The target is the KH-like domain of the GTPase Der from Mesoplasma florum: KKIKTSVFNEVLNKAQLINPAPNFNGGRLKIYYGAQVEAYLPTFVLFVNNPDYVHFSYKRFLENQIRLQFGFEGVPMSIIFRERK

The starting binder is an antibody Fv: VH: QVQLQQSGPRLVRPSQTLSLTCAISGDSVKTDLVEWSWIRQSPSRGLEWLGRTLYHIRWSNKYAVSVESRITVNPDTSRNQFTLQLNSVTPEDTALYYCARGNPDSPGEFNFEYWGQGTLVTVSS VL: QSALTQPASVSGSPGQSITISCTGTSSDDGDFDMLHWYQQHPDKAPKVLLYEVDKRSSGVSSRFSGSKSGNTASLTISGLQAEDQADYHCQSVDDDGRYVFGGGTKLTVL

Predicted structure:
Amino acid sequence: KKIKTSVFNEVLNKAQLINPAPNFNGGRLKIYYGAQVEAYLPTFVLFVNNPDYVHFSYKRFLENQIRLQFGFEGVPMSIIFRERK
Amino acid sequence: QVQLQQSGPRLVRPSQTLSLTCAISGDSVKTDLVEWSWIRQSPSRGLEWLGRTLYHIRWSNKYAVSVESRITVNPDTSRNQFTLQLNSVTPEDTALYYCARGNPDSPGEFNFEYWGQGTLVTVSS
Amino acid sequence: QSALTQPASVSGSPGQSITISCTGTSSDDGDFDMLHWYQQHPDKAPKVLLYEVDKRSSGVSSRFSGSKSGNTASLTISGLQAEDQADYHCQSVDDDGRYVFGGGTKLTVL
Repeated sequence: KKIKTSVFNEVLNKAQLINPAPNFNGGRLKIYYGAQVEAYLPTFVLFVNNPDYVHFSYKRFLENQIRLQFGFEGVPMSIIFRERK
Repeated sequence: QVQLQQSGPRLVRPSQTLSLTCAISGDSVKTDLVEWSWIRQSPSRGLEWLGRTLYHIRWSNKYAVSVESRITVNPDTSRNQFTLQLNSVTPEDTALYYCARGNPDSPGEFNFEYWGQGTLVTVSS
Repeated sequence: QSALTQPASVSGSPGQSITISCTGTSSDDGDFDMLHWYQQHPDKAPKVLLYEVDKRSSGVSSRFSGSKSGNTASLTISGLQAEDQADYHCQSVDDDGRYVFGGGTKLTVL
């Protein structure tokens, strides 16, 4: 099932407030918005300032938040970070 | 430049299968997370999205509820194209058919940036 | 659920402003922030005019603007010109992730 983009972004924004991204690779990750793409497995594209700023532990934190809020427990997911154009 | 070139028959008889092909240049059908869609247009229903194929790790298809029991959209990586197959057509399937490329990478995700030229398909005995 | 309702036709004279509405069936109609507008001239495929309610595609005149209020999006064309005569379609995504189009609006420039 597709998650509404507005609901997904509420979760993303709250997650960033609870646990701000650390500095990594010379900068601090900022996530502007995201959306679900319905693919073979649950897939989320997050538009960010610089994908190189994503620390693997922060990616895991975001995965856990998505699983908690939307019920993807035990399901592999793909999170893709892309620079906002 | 991405270009989409359609081909296929323009007359199909009721109960037969409508088959259309969309050849892609300037991109690959296997480009990650790109949605390769079929959309049709008729005076009574306007624009109607039918379905798409998408590659991410594996191929995944999604179809409109109205046609999901009759439709298949297939990629063909060797020919860099994708096809529409719509089974058991009736005159209500008469429409101008378009293929289209959607790209969640682009600004305004979930829109259709590139369209084929359109193929008017008539379903009639 | 998501049906997008547009007026069947709108007309205006050169230089005037006109507005085309696109209304969803409820305030929770999926990703209404991902509502897009397409312009379609006769015998041509639709072309993205506005995306995400109010953002103009490359090369689109500032005469075209968009807005929303509740479950209604609006496309406004100011300084109407003869070449604006076309069909206009809105498009969004329903609760199940399927694309939906409005019925289309034929704009006639008098």

The site includes a lysine-rich stretch of the target from Lys1 to Ser6, a loop from Glu38 to Leu41, and a strand surface where nonpolar Ala35, Val37, Val45, Phe47 and Ile80 lie near Arg82. Binder residues are marked HC for heavy chain or LC for light chain and are numbered sequentially along each chain. Unmarked residues belong to the target. All structures and binding outcomes here are computed, not measured. Each variant is built on the current lead, which at first is the starting binder.

In CDR-H3, HC Glu109 grazes Tyr33, Ala35 and Phe47, while HC Phe110 rests against Lys2 and Ala35. Is the variant with HC Glu109Pro and HC Phe110Tyr predicted to bind less or more avidly than the current lead?

Prediction: About equally avidly, so neither swap is kept. The proline meets Ala35, and the tyrosine stays against Lys2 while hydrogen bonding to the Gln36 backbone. The Ala35 contact passes from one binder residue to another, which may leave little net gain.

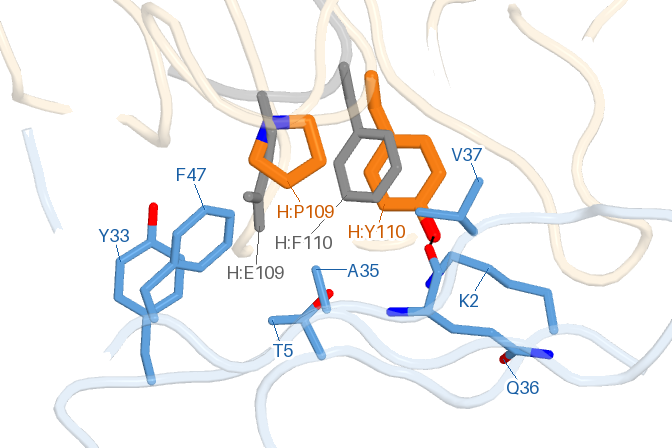
HC Glu109Pro and HC Phe110Tyr near Lys2, Ala35 and Gln36, with old side chains in gray, new ones in orange and target residues in blue. In every panel, a dashed line is a polar contact in that particular model; some don't hold up in repeat predictions, and the text doesn't count them.

HC Arg58, in CDR-H2, lies against Tyr40 and hydrogen bonds to it. Would HC Arg58Phe tighten or loosen the modelled grip on the target?

Prediction: Loosen it, and the arginine stays. Phenylalanine still touches Tyr40 but cannot supply the hydrogen bond, a plausible cause of the decline. HC Ile57 also parts from Leu41, and HC Phe110 from Ala35.

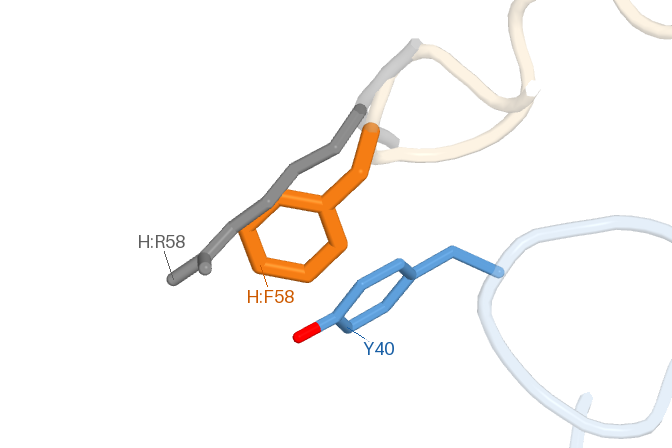
HC Arg58Phe beside target Tyr40.

HC Arg52, also in CDR-H2, donates a hydrogen bond to the backbone of Glu38. Could HC Arg52Tyr give the binder a tighter predicted hold?

Prediction: No, a looser hold, and the swap is dropped. Tyrosine preserves the backbone bond, so the local contacts do not explain the result, although HC Ile57 loses touch with Leu41. One possibility is that a positive charge suits the surroundings of acidic Glu38 better than a neutral ring does.

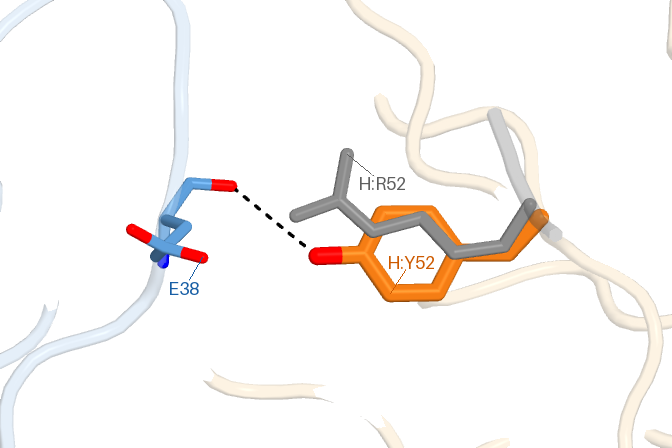
HC Arg52Tyr beside target Glu38.

HC Arg58Ile puts a branched aliphatic side chain in place of the arginine that touches and hydrogen bonds to Tyr40. Is computed binding better after this swap, or not?

Prediction: It is worse, and the current lead stands. Isoleucine contacts Tyr40 without a hydrogen bond, and the same Leu41 and Ala35 contacts disappear as with phenylalanine. LC Asp95 also trades its Lys4 salt bridge for a backbone bond with Lys2. Together, the two swaps at HC 58 suggest that nonpolar contact alone cannot replace what arginine offers Tyr40.

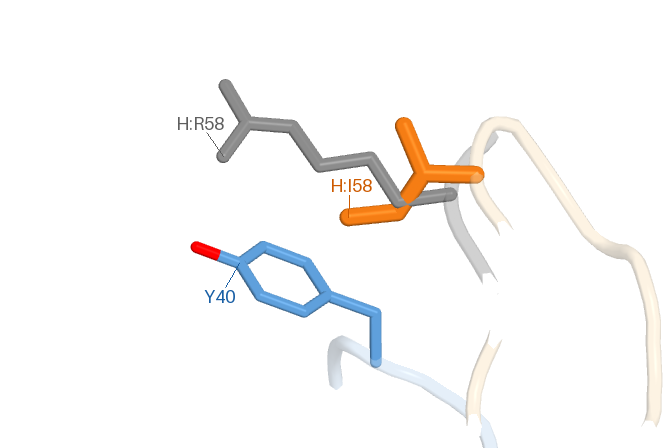
HC Arg58Ile beside target Tyr40.

LC Gly97, in CDR-L3, only brushes Lys2 and Glu38. Claim: the LC Gly97Phe variant and the current lead are predicted to bind about equally. True or false?

Prediction: False; the variant binds better and becomes the current lead. The ring lies against Lys2, Gln36, Val37 and Glu38, probably filling space that glycine leaves empty. Even charged residues have hydrocarbon stretches that a ring can cover. Elsewhere the light chain gains contacts with Lys2, Lys4 and Ser6. The losses, including the LC Asp95 salt bridge to Lys4 and the HC Ile57 contact with Leu41, appear affordable.

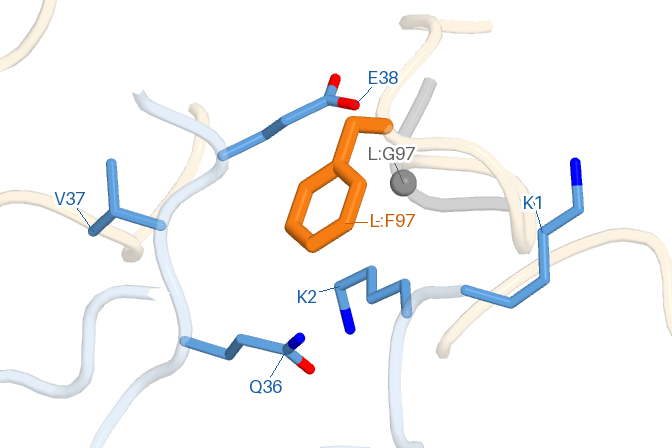
LC Gly97Phe among target Lys2, Gln36, Val37 and Glu38.

In the current lead, HC Leu33 of CDR-H1 skims Val37, Thr43, Val45, Ile80 and Arg82, and LC Asp95 of CDR-L3 bonds backbone to backbone with Lys2. Is HC Leu33Phe with LC Asp95Ser expected to be affinity-enhancing or affinity-reducing?

Prediction: Expected to be reducing, so both are discarded. Phenylalanine presses against Val37, Thr43, Val45 and Ile80, and serine keeps the backbone bond. Other contacts form too, but HC His56 leaves Thr43, HC Ser60 leaves Ala39, and LC Gly30 loses its bond to Lys4. The ring may displace its neighbors, or removing an acid near the target's lysines may be costly; this variant cannot separate the two.

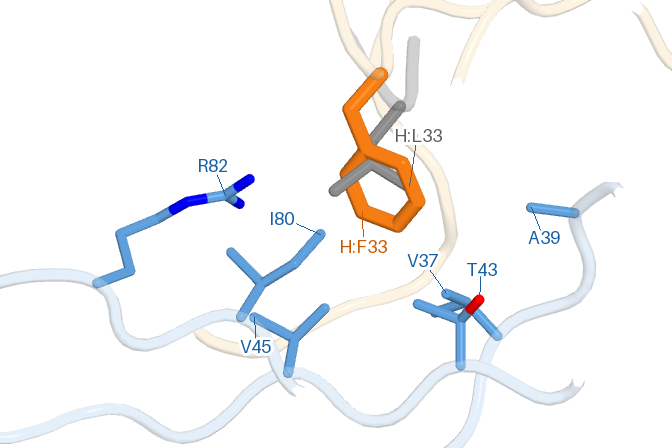
HC Leu33Phe with target Val37, Thr43, Val45 and Ile80.

HC Phe110 now leans on Lys2. Is the HC Phe110His variant predicted to bind less or more avidly than the current lead?

Prediction: About equally avidly, and phenylalanine is retained. Histidine makes no lasting contact with the target, while LC Asp95 gains a salt bridge to Lys1 and LC Gly30 loses its bond to Lys4. Either the ring's contact with Lys2 is worth little or the new bridge compensates.

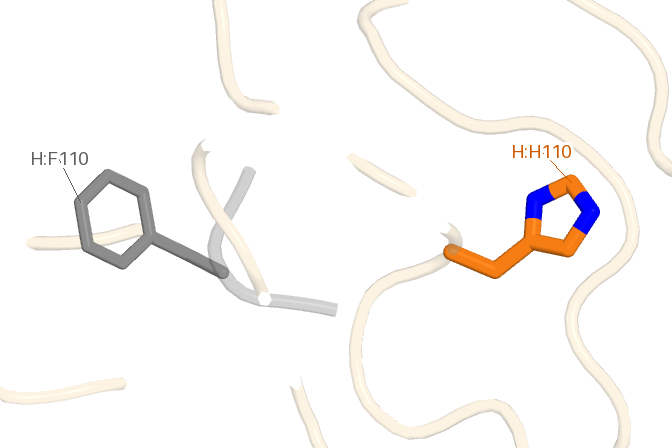
HC Phe110His, with the old binder overlaid on the new pose and no target residue near enough to draw.

Within CDR-H3, HC Asp105 now only grazes Phe47, and HC Glu109 has no settled partner on the target. Would HC Asp105Gly with HC Glu109Val tighten or loosen the modelled grip?

Prediction: Tighten it, and both swaps join the current lead. Glycine remains at the edge of Phe47, while valine nestles against Ala35 and Phe47. HC Arg52 gains a salt bridge to Glu38 as several other contacts shift. This nonpolar patch plausibly prefers valine to carboxylates, which are costly to strip of water, but neither swap can be credited alone.

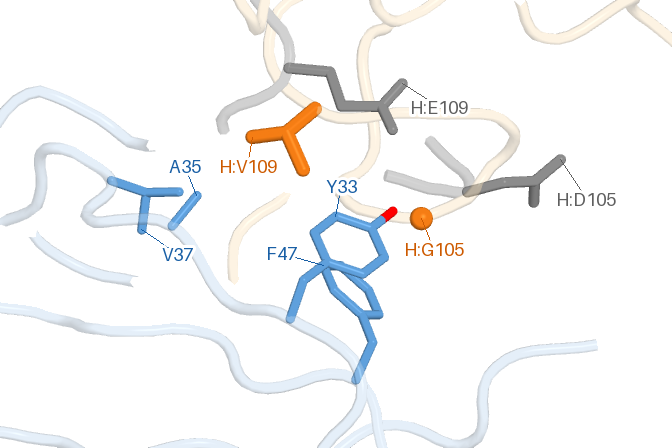
HC Asp105Gly and HC Glu109Val with target Tyr33, Ala35, Val37 and Phe47.

HC Arg58 lies along Tyr40, and HC Phe110 now touches Lys2 and Val37. Could HC Arg58Gly with HC Phe110Tyr give a tighter predicted hold?

Prediction: No, a looser hold, and neither is kept. Glycine hardly reaches Tyr40, the new tyrosine finds no stable contact, and HC Pro104 loses its backbone bond to Arg82. Removing the arginine is a likely cost, given the other swaps at HC 58, although the tyrosine may contribute.

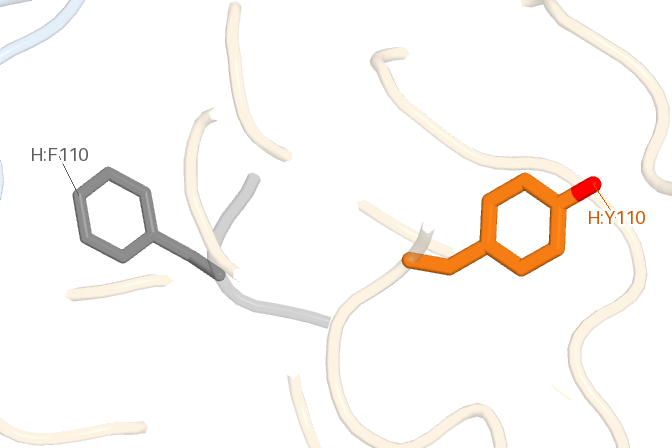
HC Phe110Tyr, with the old binder overlaid on the new pose and no target residue within drawing range.

LC Lys55, in CDR-L2, brushes Tyr33, while LC Phe97 covers Lys2, Gln36, Val37 and Glu38. Is computed binding better after LC Lys55Ile and LC Phe97Arg, or not?

Prediction: It is far worse, and the current lead stands. Isoleucine only grazes Arg84. Arginine touches Glu38 and hydrogen bonds to the backbones of Ile3 and Gln36, but the ring's broad coverage is gone, as is the salt bridge from HC Arg52 to Glu38. Because LC 55 is peripheral, the likelier cause is replacing the ring with a positive charge near Lys2.

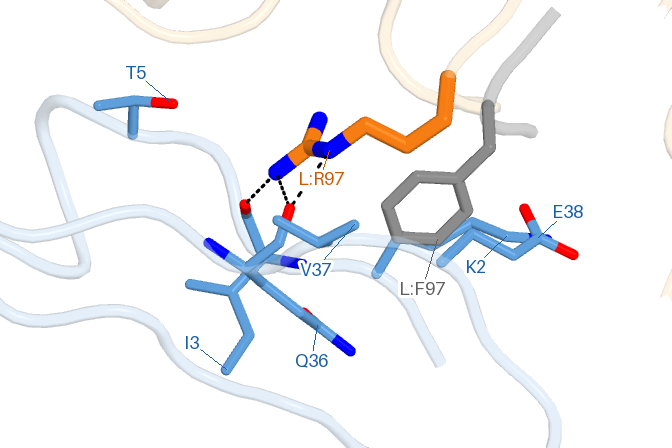
LC Phe97Arg among target Lys2, Ile3, Gln36, Val37 and Glu38.

HC Gly105 makes only glancing contact with Phe47. Claim: the HC Gly105Glu variant and the current lead are predicted to bind about equally. True or false?

Prediction: False; the variant binds worse, so glycine stays. Glutamate forms a salt bridge with Lys85, and HC Asp32 forms one with Arg82. However, HC Val109 leaves Ala35, HC Ile57 leaves Leu41, and HC Asn103 loses its bond to Arg82. Glycine may let the loop settle in a way that an acidic side chain hinders, which also fits the earlier gain when aspartate is removed here.

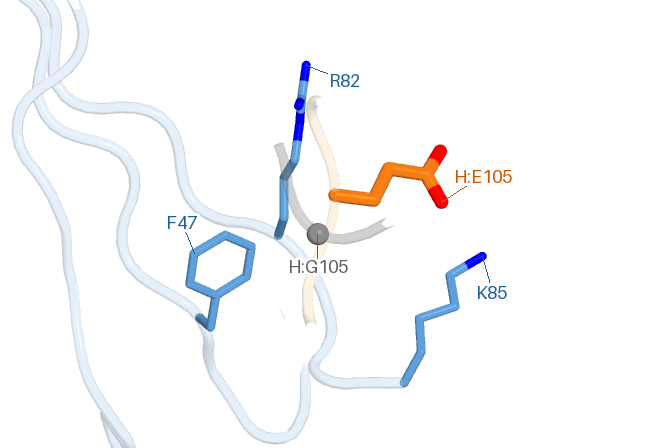
HC Gly105Glu with target Phe47, Arg82 and Lys85.

HC Pro104 in CDR-H3 and LC Gly30 in CDR-L1 hydrogen bond through their backbones to Arg82 and Lys4, respectively. Is HC Pro104Leu with LC Gly30Leu expected to be affinity-enhancing or affinity-reducing?

Prediction: Expected to be enhancing, and this variant becomes the current lead. Both old bonds go; HC Leu104 settles against Val37, while LC Leu30 merely skims Lys4. Arg82 changes partners, now bonding to the HC Gly105 backbone and forming a salt bridge with HC Asp32, and HC Pro107 meets Phe47. Better coverage of the nonpolar strands is a reasonable explanation, though neither swap is tested alone.

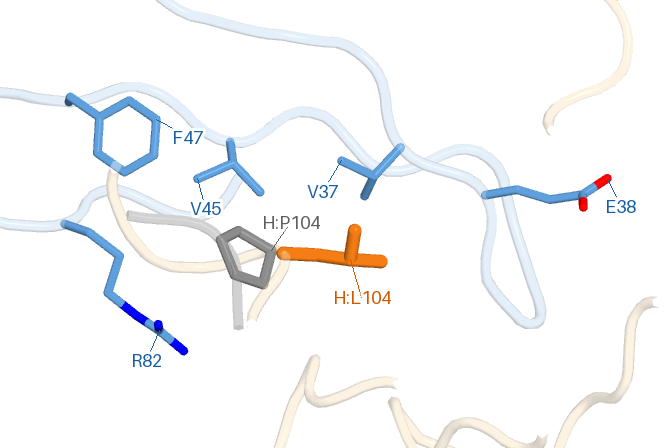
HC Pro104Leu with target Val37, Phe47 and Arg82.

LC Asp94, in CDR-L3, scarcely reaches Lys2. Is the LC Asp94Asn variant predicted to bind less or more avidly than the current lead?

Prediction: About equally avidly, so the swap is not carried forward. Asparagine is just as marginal to Lys2, suggesting that this charge matters little. A close approach between the negative charges of LC Asp96 and target Glu38 disappears without evident benefit.

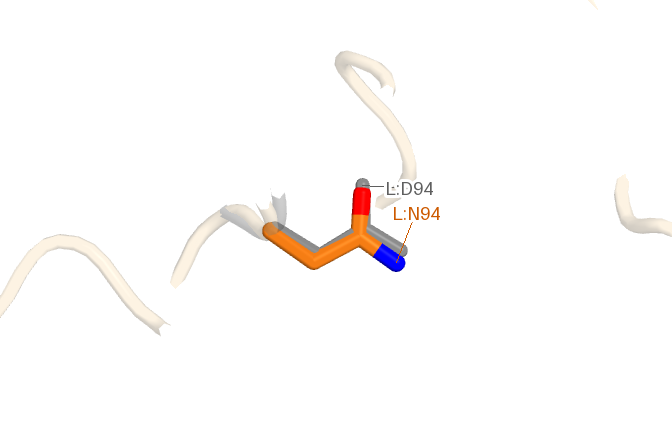
LC Asp94Asn, with no target residue close enough to show.

HC Asn103, in CDR-H3, now only brushes Arg82, while LC Phe97 still spans Lys2, Gln36, Val37 and Glu38. Would HC Asn103Leu with LC Phe97Val tighten or loosen the modelled grip?

Prediction: Loosen it greatly, and both are dropped. Leucine reaches Val37, but valine retains only Lys2 and Glu38. The HC Arg52 salt bridge to Glu38 and the HC Gly105 bond to Arg82 also vanish. Valine is probably too small to stand in for the ring. Both variants that remove LC Phe97 fare very poorly, although each carries a second swap.

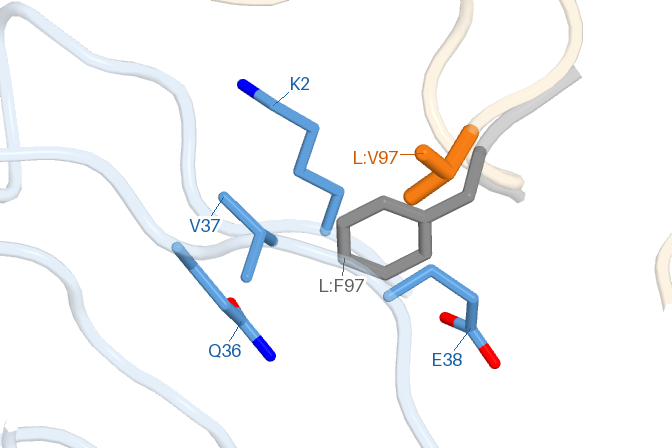
LC Phe97Val among target Lys2, Gln36, Val37 and Glu38.

HC Asp32, in CDR-H1, pairs with Arg82. LC Asp31, in CDR-L1, sits against Lys2, Lys4 and Thr5, with a salt bridge to Lys2 and hydrogen bonds to the side chain and backbone of Thr5. Could HC Asp32Gly with LC Asp31Thr give a tighter predicted hold?

Prediction: No, a far looser hold, and both aspartates stay. Neither replacement keeps a lasting contact with the target, and LC Val93 parts from Lys2. Losing well-placed acids opposite basic residues probably explains the fall, but the share of each swap is unknown.

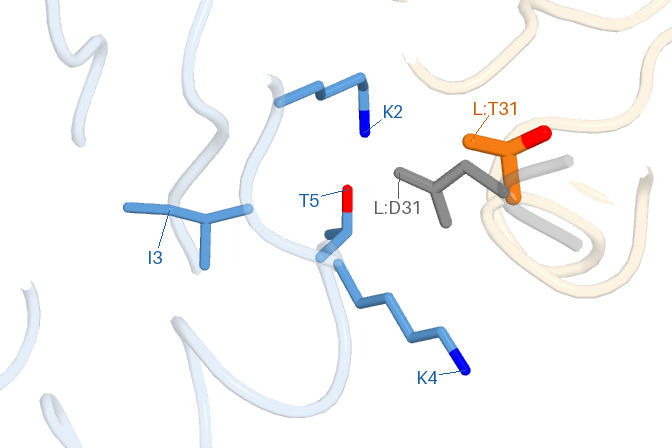
LC Asp31Thr with target Lys2, Ile3, Lys4 and Thr5.

The best design overall carries HC Pro104Leu, HC Asp105Gly, HC Glu109Val, LC Gly30Leu and LC Gly97Phe. It is predicted to bind far better than the starting binder, and its interface is modelled with confidence.

Its sequence is: VH: QVQLQQSGPRLVRPSQTLSLTCAISGDSVKTDLVEWSWIRQSPSRGLEWLGRTLYHIRWSNKYAVSVESRITVNPDTSRNQFTLQLNSVTPEDTALYYCARGNLGSPGVFNFEYWGQGTLVTVSS VL: QSALTQPASVSGSPGQSITISCTGTSSDDLDFDMLHWYQQHPDKAPKVLLYEVDKRSSGVSSRFSGSKSGNTASLTISGLQAEDQADYHCQSVDDDFRYVFGGGTKLTVL

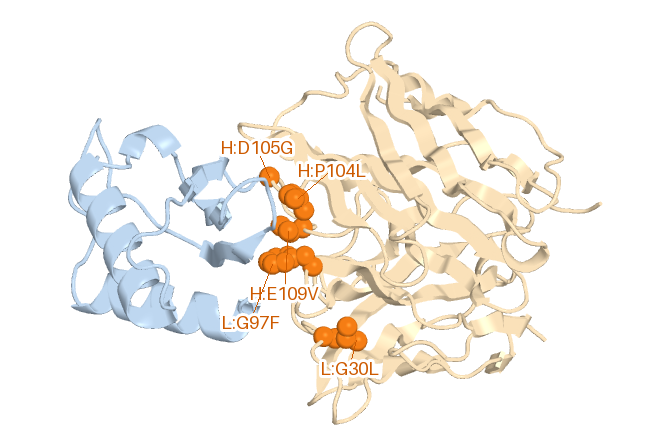
The whole final complex, with the target in pale blue, the binder in pale orange and side chains that differ from the start as orange spheres.

Against this target, the predictions favor nonpolar coverage of the strands, flanked by well-placed polar partners. The clearest preference is for a large aromatic side chain at LC 97, spanning Lys2 and Gln36 to Glu38. In CDR-H3 they favor glycine at HC 105 and, on the evidence of paired swaps, aliphatic residues at HC 104 and HC 109 facing Val37 and Phe47. Along the target's loop they favor arginine at HC 52 for Glu38 and at HC 58 for Tyr40. Aspartates at LC 31 and HC 32, tested only together, suit Lys2 with Thr5 and Arg82, respectively. HC His56 and HC Lys62 also form part of the interface, but no variant tests them.

The predictions tolerate histidine at HC 110 and asparagine at LC 94 without rewarding either. They argue against shrinking or charging LC 97, replacing the arginines at HC 52 and HC 58, removing the two anchoring aspartates, or returning an acid to HC 105. An added salt bridge or a bulkier side chain is best judged together with the contacts it displaces.